The starting design is an antibody Fv, with a heavy chain (HC) and a light chain (LC), set against a DUF551 domain-containing protein.

Target: MNKILTFHSNNEKPKTDCKNKIALLYNPCDGYHLAEWISFNDNDEFEGFYSFKGNRFSDNFYTLWAILPDFLEN

Starting design: VH: QVQLVQSGAEVKKPGSSVKVSCKASGGSFSRYAVSWVRQAPGQGLEWMGGILFIDGRTNYAQKFQGRVTITADESTSTAYMELSSLRSEDTAVYYCARSILGRNEDDDDDDDDRYIWGQGTTVTVSS VL: QSALTQPASVSASPGQSITISCTGTSSDIFSDAAVSWYQQHPGKAPKLLIFDDSKRASGVSHRFSGSKSGNTASLTISGLQAEDEADYYCASEGLYGRSVFGTGTKVTVL

Predicted complex (target, then binder):
């Protein structure tokens, strides 16, 4: 199964269809990091990317982000 | 503007419980996390736990797990923190704080209530 | 339990600049955590100065600036004034408002 990751600049916020998905963040010095896309409200406004330990990544920690695809269940 | 008003000072005996309230005046908690932070005399700030108001999910610092319960009542815009099995080491000022995490608009349309603290509640535990 | 390490105190004369460091005791976990800075005057609740490493909270003087490099965050106060005499805390930003606070720094204006 082939999937394509589209990376966005850290100047762009995730759209509402990214809610509760897993993101891949890129830092030029530290490489790739997995994160959760988090929204706290009904408008699905982006609140931030969080590590699985619950720490918030700063907006300037990463230069690029992508949303990992959901794999279809067979 | 929004203010967090906490319940009054408490004097408690060891082994008892205390429940501190935190009411938002002039606003609400509906899109926020509410944290409880304490400060023992002459010491620094210590995070105890927090709650996401929208769905009631909680997380507690390991040190307080099993002794702390944080709840919220959206209809009254009030959060509560209950600490049980009190010891003399629990003597401290207890703060609530409301925070907007990660929220970023194109300009500075976030107001000055991004992180708002209550006035603090002094709890003294002595025999 | 764990705390971010800050110097216990810093002092300077009015008009000078000071920098307060905040360093994680656990290696690279802190390097990916956003940092806030709080000011606390005696007997008062803390007040947010800086969030997301370097963004000033609303109404905070441009004399306050924050930065972060690797596992160390810094708060700089330029043009030091008498009212800046207070305790200063860094904290990690986390889900549920979770924060690992620094040990605190007392700033004295000479």
């Amino acid at each position: 199964m082939n999937k394509i990751l589209t990376f966005h600049s850290n100047n762009e916020k995730p759209k509402t269809d990214c809610k509760n998905k897993i993101a891949l963040l890129y830092n030029p010095c530290d490489g790739y990091h997995l994160a959760e896309w988090i929204s706290f409200n009904d408008n699905d406004e982006f609140e931030g990317f969080y590590s699985f330990k619950g720490n918030r990544f700063s907006d300037n920690f990463y230069t690029l982000w992508a949303i990992l695809p959901d794999f279809l269940e067979n | 503007q929004v203010q967090l008003v906490q319940s009054g000072a408490e004097v408690k005996k060891p082994g008892s419980s205390v429940k501190v309230s935190c009411k938002a005046s002039g606003g609400s908690f509906s899109r926020y996390a509410v944290s409880w932070v304490r400060q023992a005399p002459g010491q620094g700030l210590e995070w105890m736990g927090g709650i996401l108001f929208i769905d009631g999910r909680t997380n507690y610092a390991q040190k307080f797990q099993g002794r702390v319960t944080i709840t919220a009542d959206e209809s009254t815009s009030t959060a509560y923190m209950e600490l049980s099995s009190l010891r003399s080491e629990d003597t401290a000022v207890y703060y609530c704080a409301r925070s907007i995490l990660g929220r970023n608009e194109d300009d500075d349309d976030d107001d000055d209530d991004r992180y708002i603290w209550g006035q603090g509640t002094t709890v003294t535990v002595s025999s | 339990q764990s705390a971010l390490t800050q110097p216990a105190s810093v002092s300077a004369s009015p008009g000078q600049s000071i920098t307060i460091s905040c360093t994680g005791t656990s290696s690279d976990i802190f390097s990916d955590a956003a940092v806030s800075w709080y000011q606390q005057h005696p007997g008062k609740a803390p007040k947010l100065l800086i969030f997301d490493d370097s963004k000033r909270a609303s109404g905070v003087s441009h004399r306050f600036s924050g930065s972060k490099s690797g596992n160390t965050a810094s708060l700089t106060i330029s043009g030091l004034q008498a009212e800046d005499e207070a305790d200063y805390y860094c904290a990690s930003e986390g889900l549920y408002g979770r924060s690992v606070f620094g040990t605190g720094t007392k700033v004295t204006v000479l």

Numbering is sequential along each chain, and residues without HC or LC belong to the target. Every binding verdict comes from a prediction, and the structures too are computed rather than measured.

The LC lies along a target loop. LC Ala34 and LC Glu93 form backbone hydrogen bonds with Arg56, and LC Leu95 does so with Gly54. LC Asp52 and LC Glu93 make salt bridges with Arg56, and LC Lys55 with Asp59. Nearby, HC Leu52, HC Ile54, HC Leu101 and LC Leu95 gather around Phe40.

## Mutant 1

The mutant with HC p.Glu105Arg and LC p.Asp32Glu looks, in prediction, like neither a better nor a worse binder than the start. The longer LC Glu32 keeps the contacts with Phe57 and Phe61 and adds a hydrogen bond to Ser51, without evident benefit. HC position 105 only grazes the target with either charge. Neither substitution is kept.

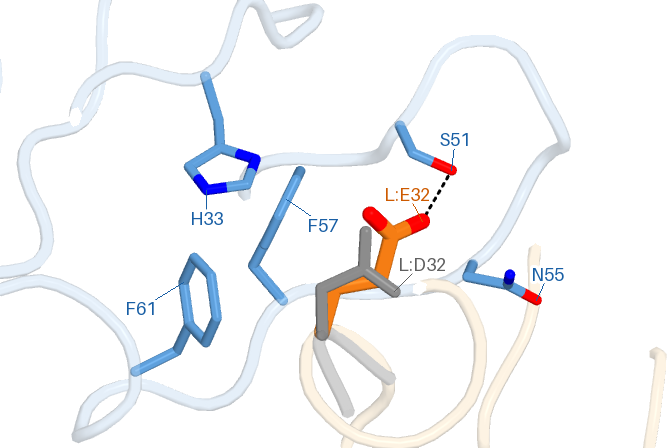
LC p.Asp32Glu near target Ser51, Phe57 and Phe61, with the old side chain gray, the new one orange and target residues blue. The close-ups each come from a single predicted structure, whose polar contacts are dashed; the discussion ignores those that don't recur across predictions.

## Mutant 2

Predicted binding after HC p.Ile54Thr and LC p.Asp52Asn is sharply reduced. No reliable pose emerges, so we reason from the old contacts. Threonine offers Phe40 less hydrophobic surface, and asparagine lacks the charge that pairs with Arg56. Either could contribute.

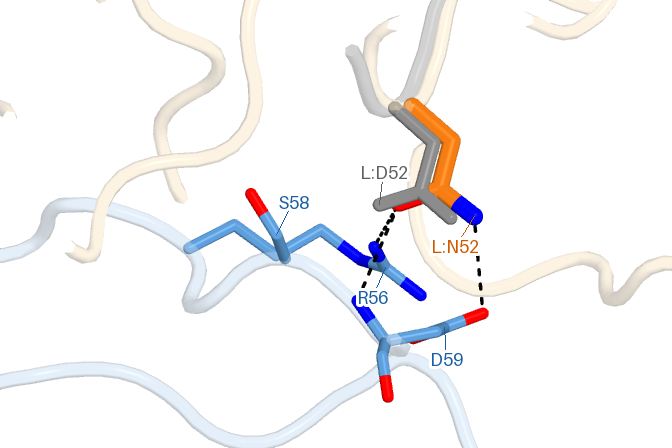
LC p.Asp52Asn with target Arg56, Ser58 and Asp59.

## Mutant 3

Relative to the best design so far, LC p.Ser31Leu, p.Ala33Ile and p.Ala34Trp make a much poorer predicted binder. The model cannot place it confidently. LC Ala33 lies against Asn55, and LC Ala34 sits close enough to Arg56 for their backbones to bond. Enlarging both, along with the peripheral LC Ser31, may prevent that approach.

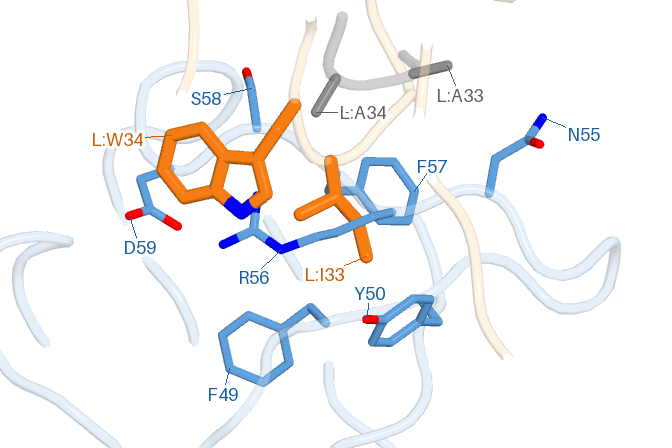
LC p.Ala34Trp and p.Ala33Ile laid onto the earlier design's pose, beside target Asn55 through Asp59.

## Mutant 4

HC p.Leu101Met with LC p.Leu95Phe is expected to leave the complex about as strong as before. HC Met101 still covers Phe40. LC Phe95 keeps Phe40, Tyr50 and the backbone bond to Gly54, and now also rests against Gly54. The patch seems to accept these hydrophobic alternatives without rewarding them, so both leucines stay.

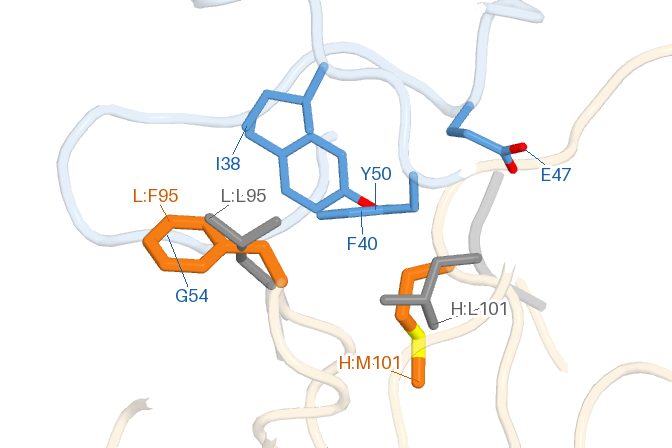
LC p.Leu95Phe and HC p.Leu101Met around target Phe40, Tyr50 and Gly54.

## Mutant 5

The mutant with HC p.Leu52Phe, HC p.Leu101Phe and LC p.Asp52Gln looks like a far worse binder in the model, and its placement is uncertain. Both HC leucines touch Phe40, where rigid rings might crowd each other. Glutamine also removes the charge facing Arg56, so crowding is only one possible explanation.

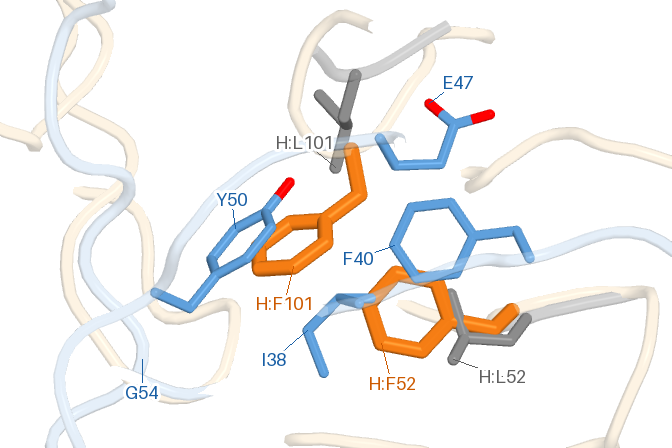
HC p.Leu101Phe and p.Leu52Phe laid onto the earlier design's pose, near target Ile38, Phe40 and Tyr50.

## Mutant 6

Computed binding after HC p.Ile100Arg, HC p.Leu101Val and LC p.Arg98Tyr falls steeply, leaving no dependable pose. Valine may be too short for Phe40, and tyrosine may not reproduce the hydrogen bonds from LC Arg98 to Asn55 and the Lys53 backbone. HC Ile100 only brushes Glu47. The individual effects cannot be separated.

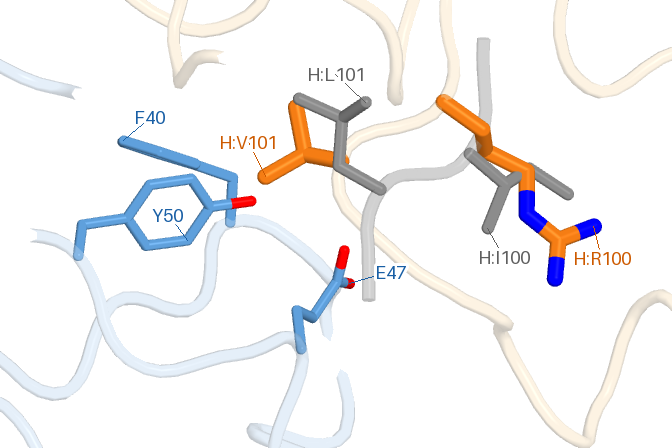
HC p.Leu101Val and p.Ile100Arg with target Phe40, Glu47 and Tyr50.

## Mutant 7

Against the best design so far, HC p.Ile54Val and LC p.Asp52Pro give a much weaker predicted binder, again without a trustworthy pose. Valine trims the side chain touching Phe40. Proline cannot pair with Arg56 or supply the hydrogen bond to the Asp59 backbone, and it may distort its own loop.

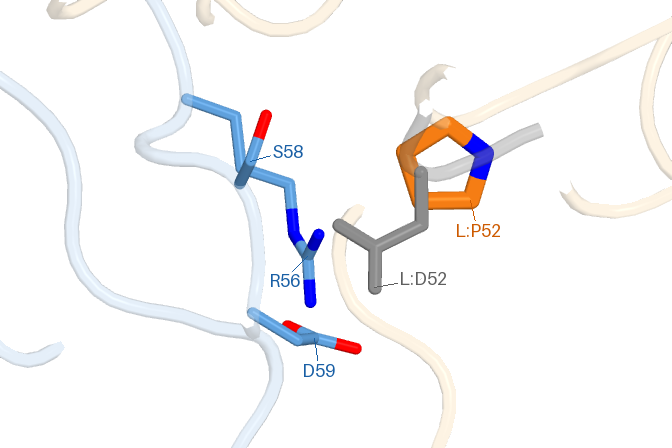
LC p.Asp52Pro with target Arg56, Ser58 and Asp59.

## Mutant 8

LC p.Asp32Tyr with LC p.Arg98Pro is expected to strengthen the complex. LC Tyr32 keeps Phe57 and Phe61, spreads onto Ser51 and Asn55, and hydrogen-bonds to Ser51. Its backbone now bonds with Ser58, as do those of LC Ala33 and LC Ala34. An aromatic ring plausibly suits the target phenylalanines better than a carboxylate does.

LC Pro98 gives up the arginine's hydrogen bonds, and LC Leu95 shifts from Phe40 to Ile38. The contacts point to the tyrosine, but only the pair is tested. Both substitutions are carried forward in the new best design so far.

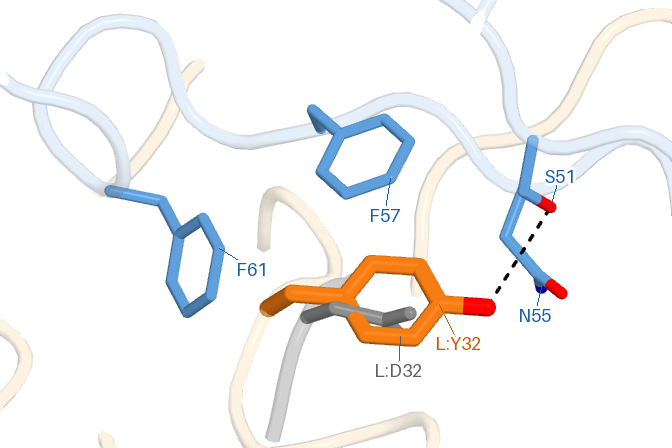
LC p.Asp32Tyr with target Ser51, Asn55, Phe57 and Phe61.

## Mutant 9

The mutant with HC p.Phe29Ser, p.Arg31Lys and p.Asn104Ser looks equivalent, in prediction, to the best design so far. HC Arg31 scarcely reaches Asn41, whereas lysine rests against it and forms a salt bridge with Asp42. The other two positions make no lasting contact either way. Extra contacts need not bring a gain, and none of these substitutions is kept.

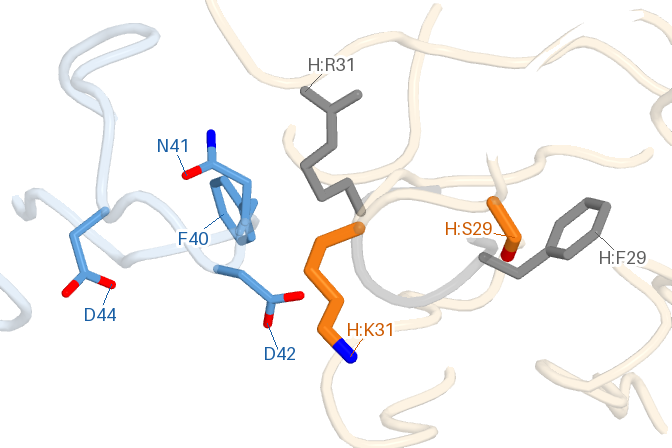
HC p.Arg31Lys and p.Phe29Ser near target Asn41, Asp42 and Asp44.

## Mutant 10

Predicted binding after HC p.Arg114Trp and LC p.Asp53Tyr is essentially unchanged. Tryptophan loses a salt bridge with Glu47 but also removes a positive charge near Arg56, effects that may cancel. LC Tyr53 leans on Ser58 instead of hydrogen-bonding to it. LC Asp52 takes up that bond and loses its Arg56 salt bridge, which is therefore apparently dispensable here. The design stays as it was.

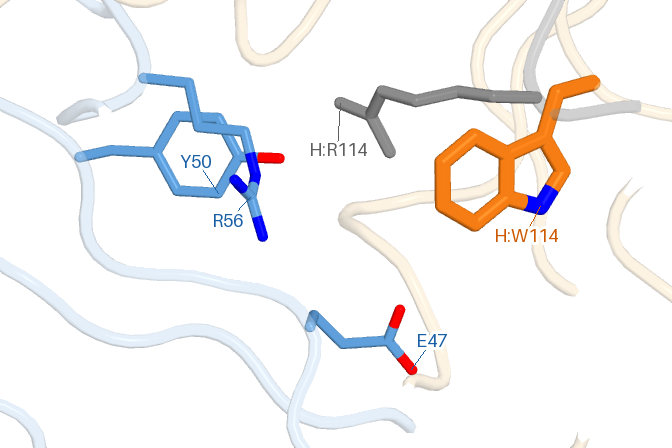
HC p.Arg114Trp with target Glu47, Tyr50 and Arg56.

## Mutant 11

Relative to the best design so far, HC p.Arg57Phe, LC p.Lys55Ala and LC p.Gly94Asp make a far poorer predicted binder. Alanine loses the salt bridge with Asp59, and LC Ala33 and LC Ala34 lose their backbone bonds to Ser58. Mutant 10 tolerates the latter loss, so suspicion falls more on the salt bridge, or on strain from replacing the flexible glycine. LC Asp94 still only skims the target loop, and HC Phe57 loses the arginine's faint contact with Phe40.

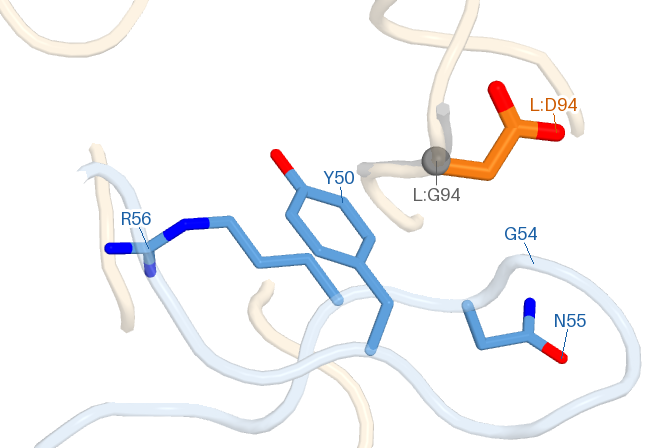
LC p.Gly94Asp with target Tyr50, Gly54, Asn55 and Arg56.

## Mutant 12

LC p.Ala34Glu with LC p.Asp53Ser is expected to weaken the complex greatly, and no convincing pose is found. Glutamate might seem a natural partner for Arg56, but LC Ala34 bonds through its backbone to Arg56 and Ser58. As in mutant 3, there may be no room for a larger side chain. Serine could also disturb the hydrogen bond from LC Asp53 to Ser58.

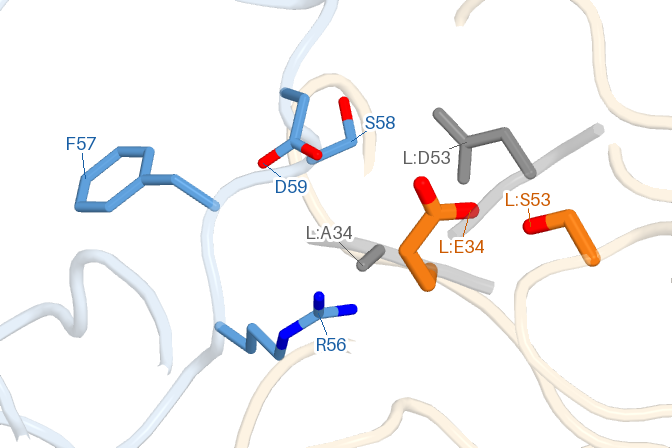
LC p.Ala34Glu and p.Asp53Ser beside target Arg56 through Asp59.

## Mutant 13

The mutant with LC p.Ile29Ser, p.Asp52Lys and p.Leu95Asn looks like a much worse binder in the model. LC Lys52 puts a positive charge beside Arg56, replacing attraction with likely repulsion, and LC Lys55 loses its salt bridge with Asp59. LC Asn95 keeps the Gly54 backbone bond but brings a polar amide against Phe40 and Tyr50. LC Ser29 trades packing on Asn55 for a hydrogen bond to it.

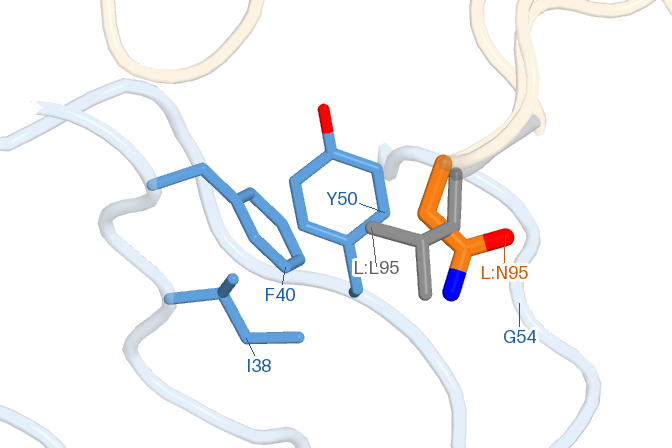
LC p.Leu95Asn with target Ile38, Phe40, Tyr50 and Gly54.

## Mutant 14

Computed binding after HC p.Ile100Arg, HC p.Asp108Pro and LC p.Ala33Val is improved. Where isoleucine hardly meets Glu47, HC Arg100 forms a salt bridge. Its presence in mutant 6 suggests that the trouble there lies with its companions or the earlier background. LC Val33 keeps the backbone bond to Ser58 and takes over packing on Asn55 from LC Tyr32.

HC position 108 makes no stable contact, though proline might stiffen the loop or help by removing an acid near an acidic target surface. No substitution earns sole credit, and all three are carried forward.

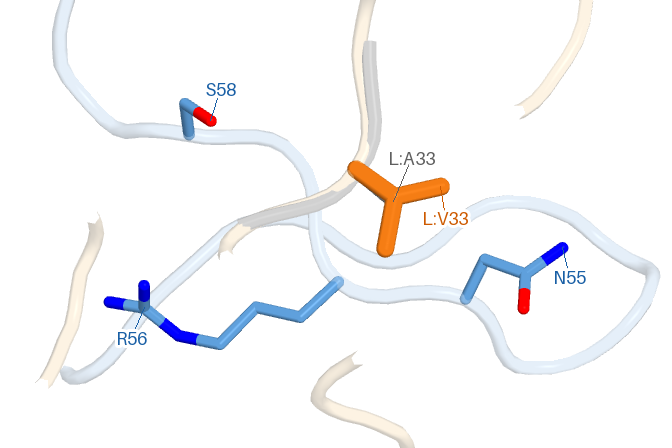
LC p.Ala33Val with target Asn55, Arg56 and Ser58.

## Mutant 15

Compared with the best design so far, LC p.Tyr32Lys, p.Asp52Glu and p.Gly94Ile give a far weaker predicted binder. LC Lys32 still touches Phe57 and Phe61 but has no ring, and it leaves Ser51 for His33. LC Glu52 retains the Arg56 salt bridge, so charge alone does not rescue this combination. LC Ile94 presses on Gly54, possibly displacing the interface, since HC Arg100 loses Glu47 and LC Val33 loses Ser58.

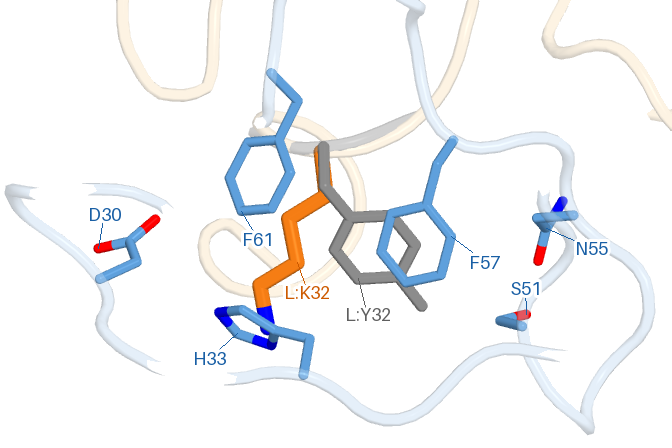
LC p.Tyr32Lys with target His33, Ser51, Phe57 and Phe61.

## Mutant 16

LC p.Val33Thr with LC p.Asp53Tyr is expected to leave the strength of the complex roughly unchanged. Threonine, shaped like valine, still rests on Asn55, although LC positions 32 to 34 lose backbone bonds to Ser58. As in mutant 10, LC Tyr53 lies against Ser58 while LC Asp52 hydrogen-bonds to it, perhaps compensating. Neither substitution is kept.

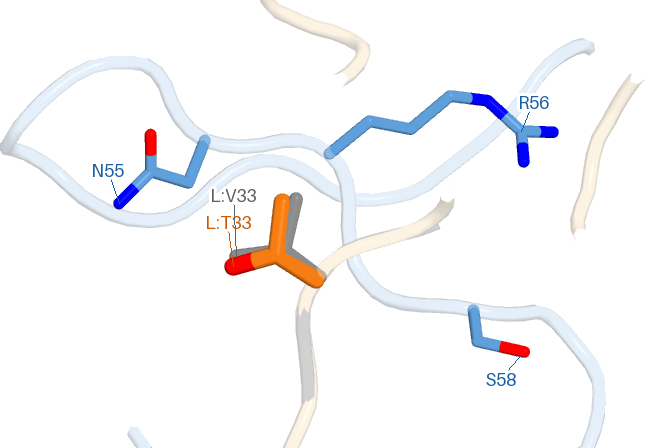
LC p.Val33Thr with target Asn55, Arg56 and Ser58.

## What the target asks of a binder

The overall best is mutant 14, carrying HC p.Ile100Arg and p.Asp108Pro with LC p.Asp32Tyr, p.Ala33Val and p.Arg98Pro. It is predicted to bind far better than the start, with moderate confidence in the modelled interface.

Final design: VH: QVQLVQSGAEVKKPGSSVKVSCKASGGSFSRYAVSWVRQAPGQGLEWMGGILFIDGRTNYAQKFQGRVTITADESTSTAYMELSSLRSEDTAVYYCARSRLGRNEDDPDDDDDRYIWGQGTTVTVSS VL: QSALTQPASVSASPGQSITISCTGTSSDIFSYVAVSWYQQHPGKAPKLLIFDDSKRASGVSHRFSGSKSGNTASLTISGLQAEDEADYYCASEGLYGPSVFGTGTKVTVL

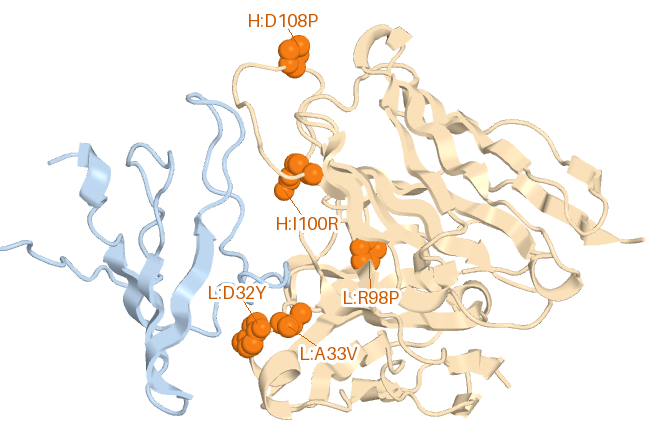
The final complex, with the target pale blue, the binder pale orange and side chains that differ from the start as orange spheres.

The predictions favor close backbone pairing with the target loop from Gly54 to Ser58, through LC positions 32 to 34, 93 and 95. They favor tyrosine at LC 32 against Phe57 and Phe61, a compact side chain at LC 33, alanine at LC 34 and glycine at LC 94. Ile38, Phe40 and Tyr50 suit hydrophobic partners: isoleucine at HC 54, leucine or methionine at HC 101, and leucine or phenylalanine at LC 95. The favored charge pairs are HC Arg100 with Glu47, LC Asp52 and LC Glu93 with Arg56, and LC Lys55 with Asp59.

Because substitutions are always tested together, the warnings are inferences. The predictions argue against adding bulk at LC 34 or LC 94, shrinking the side chains on Phe40, removing LC Lys55, and replacing LC Asp52, where every alternative tried belongs to a mutant with much weaker predicted binding.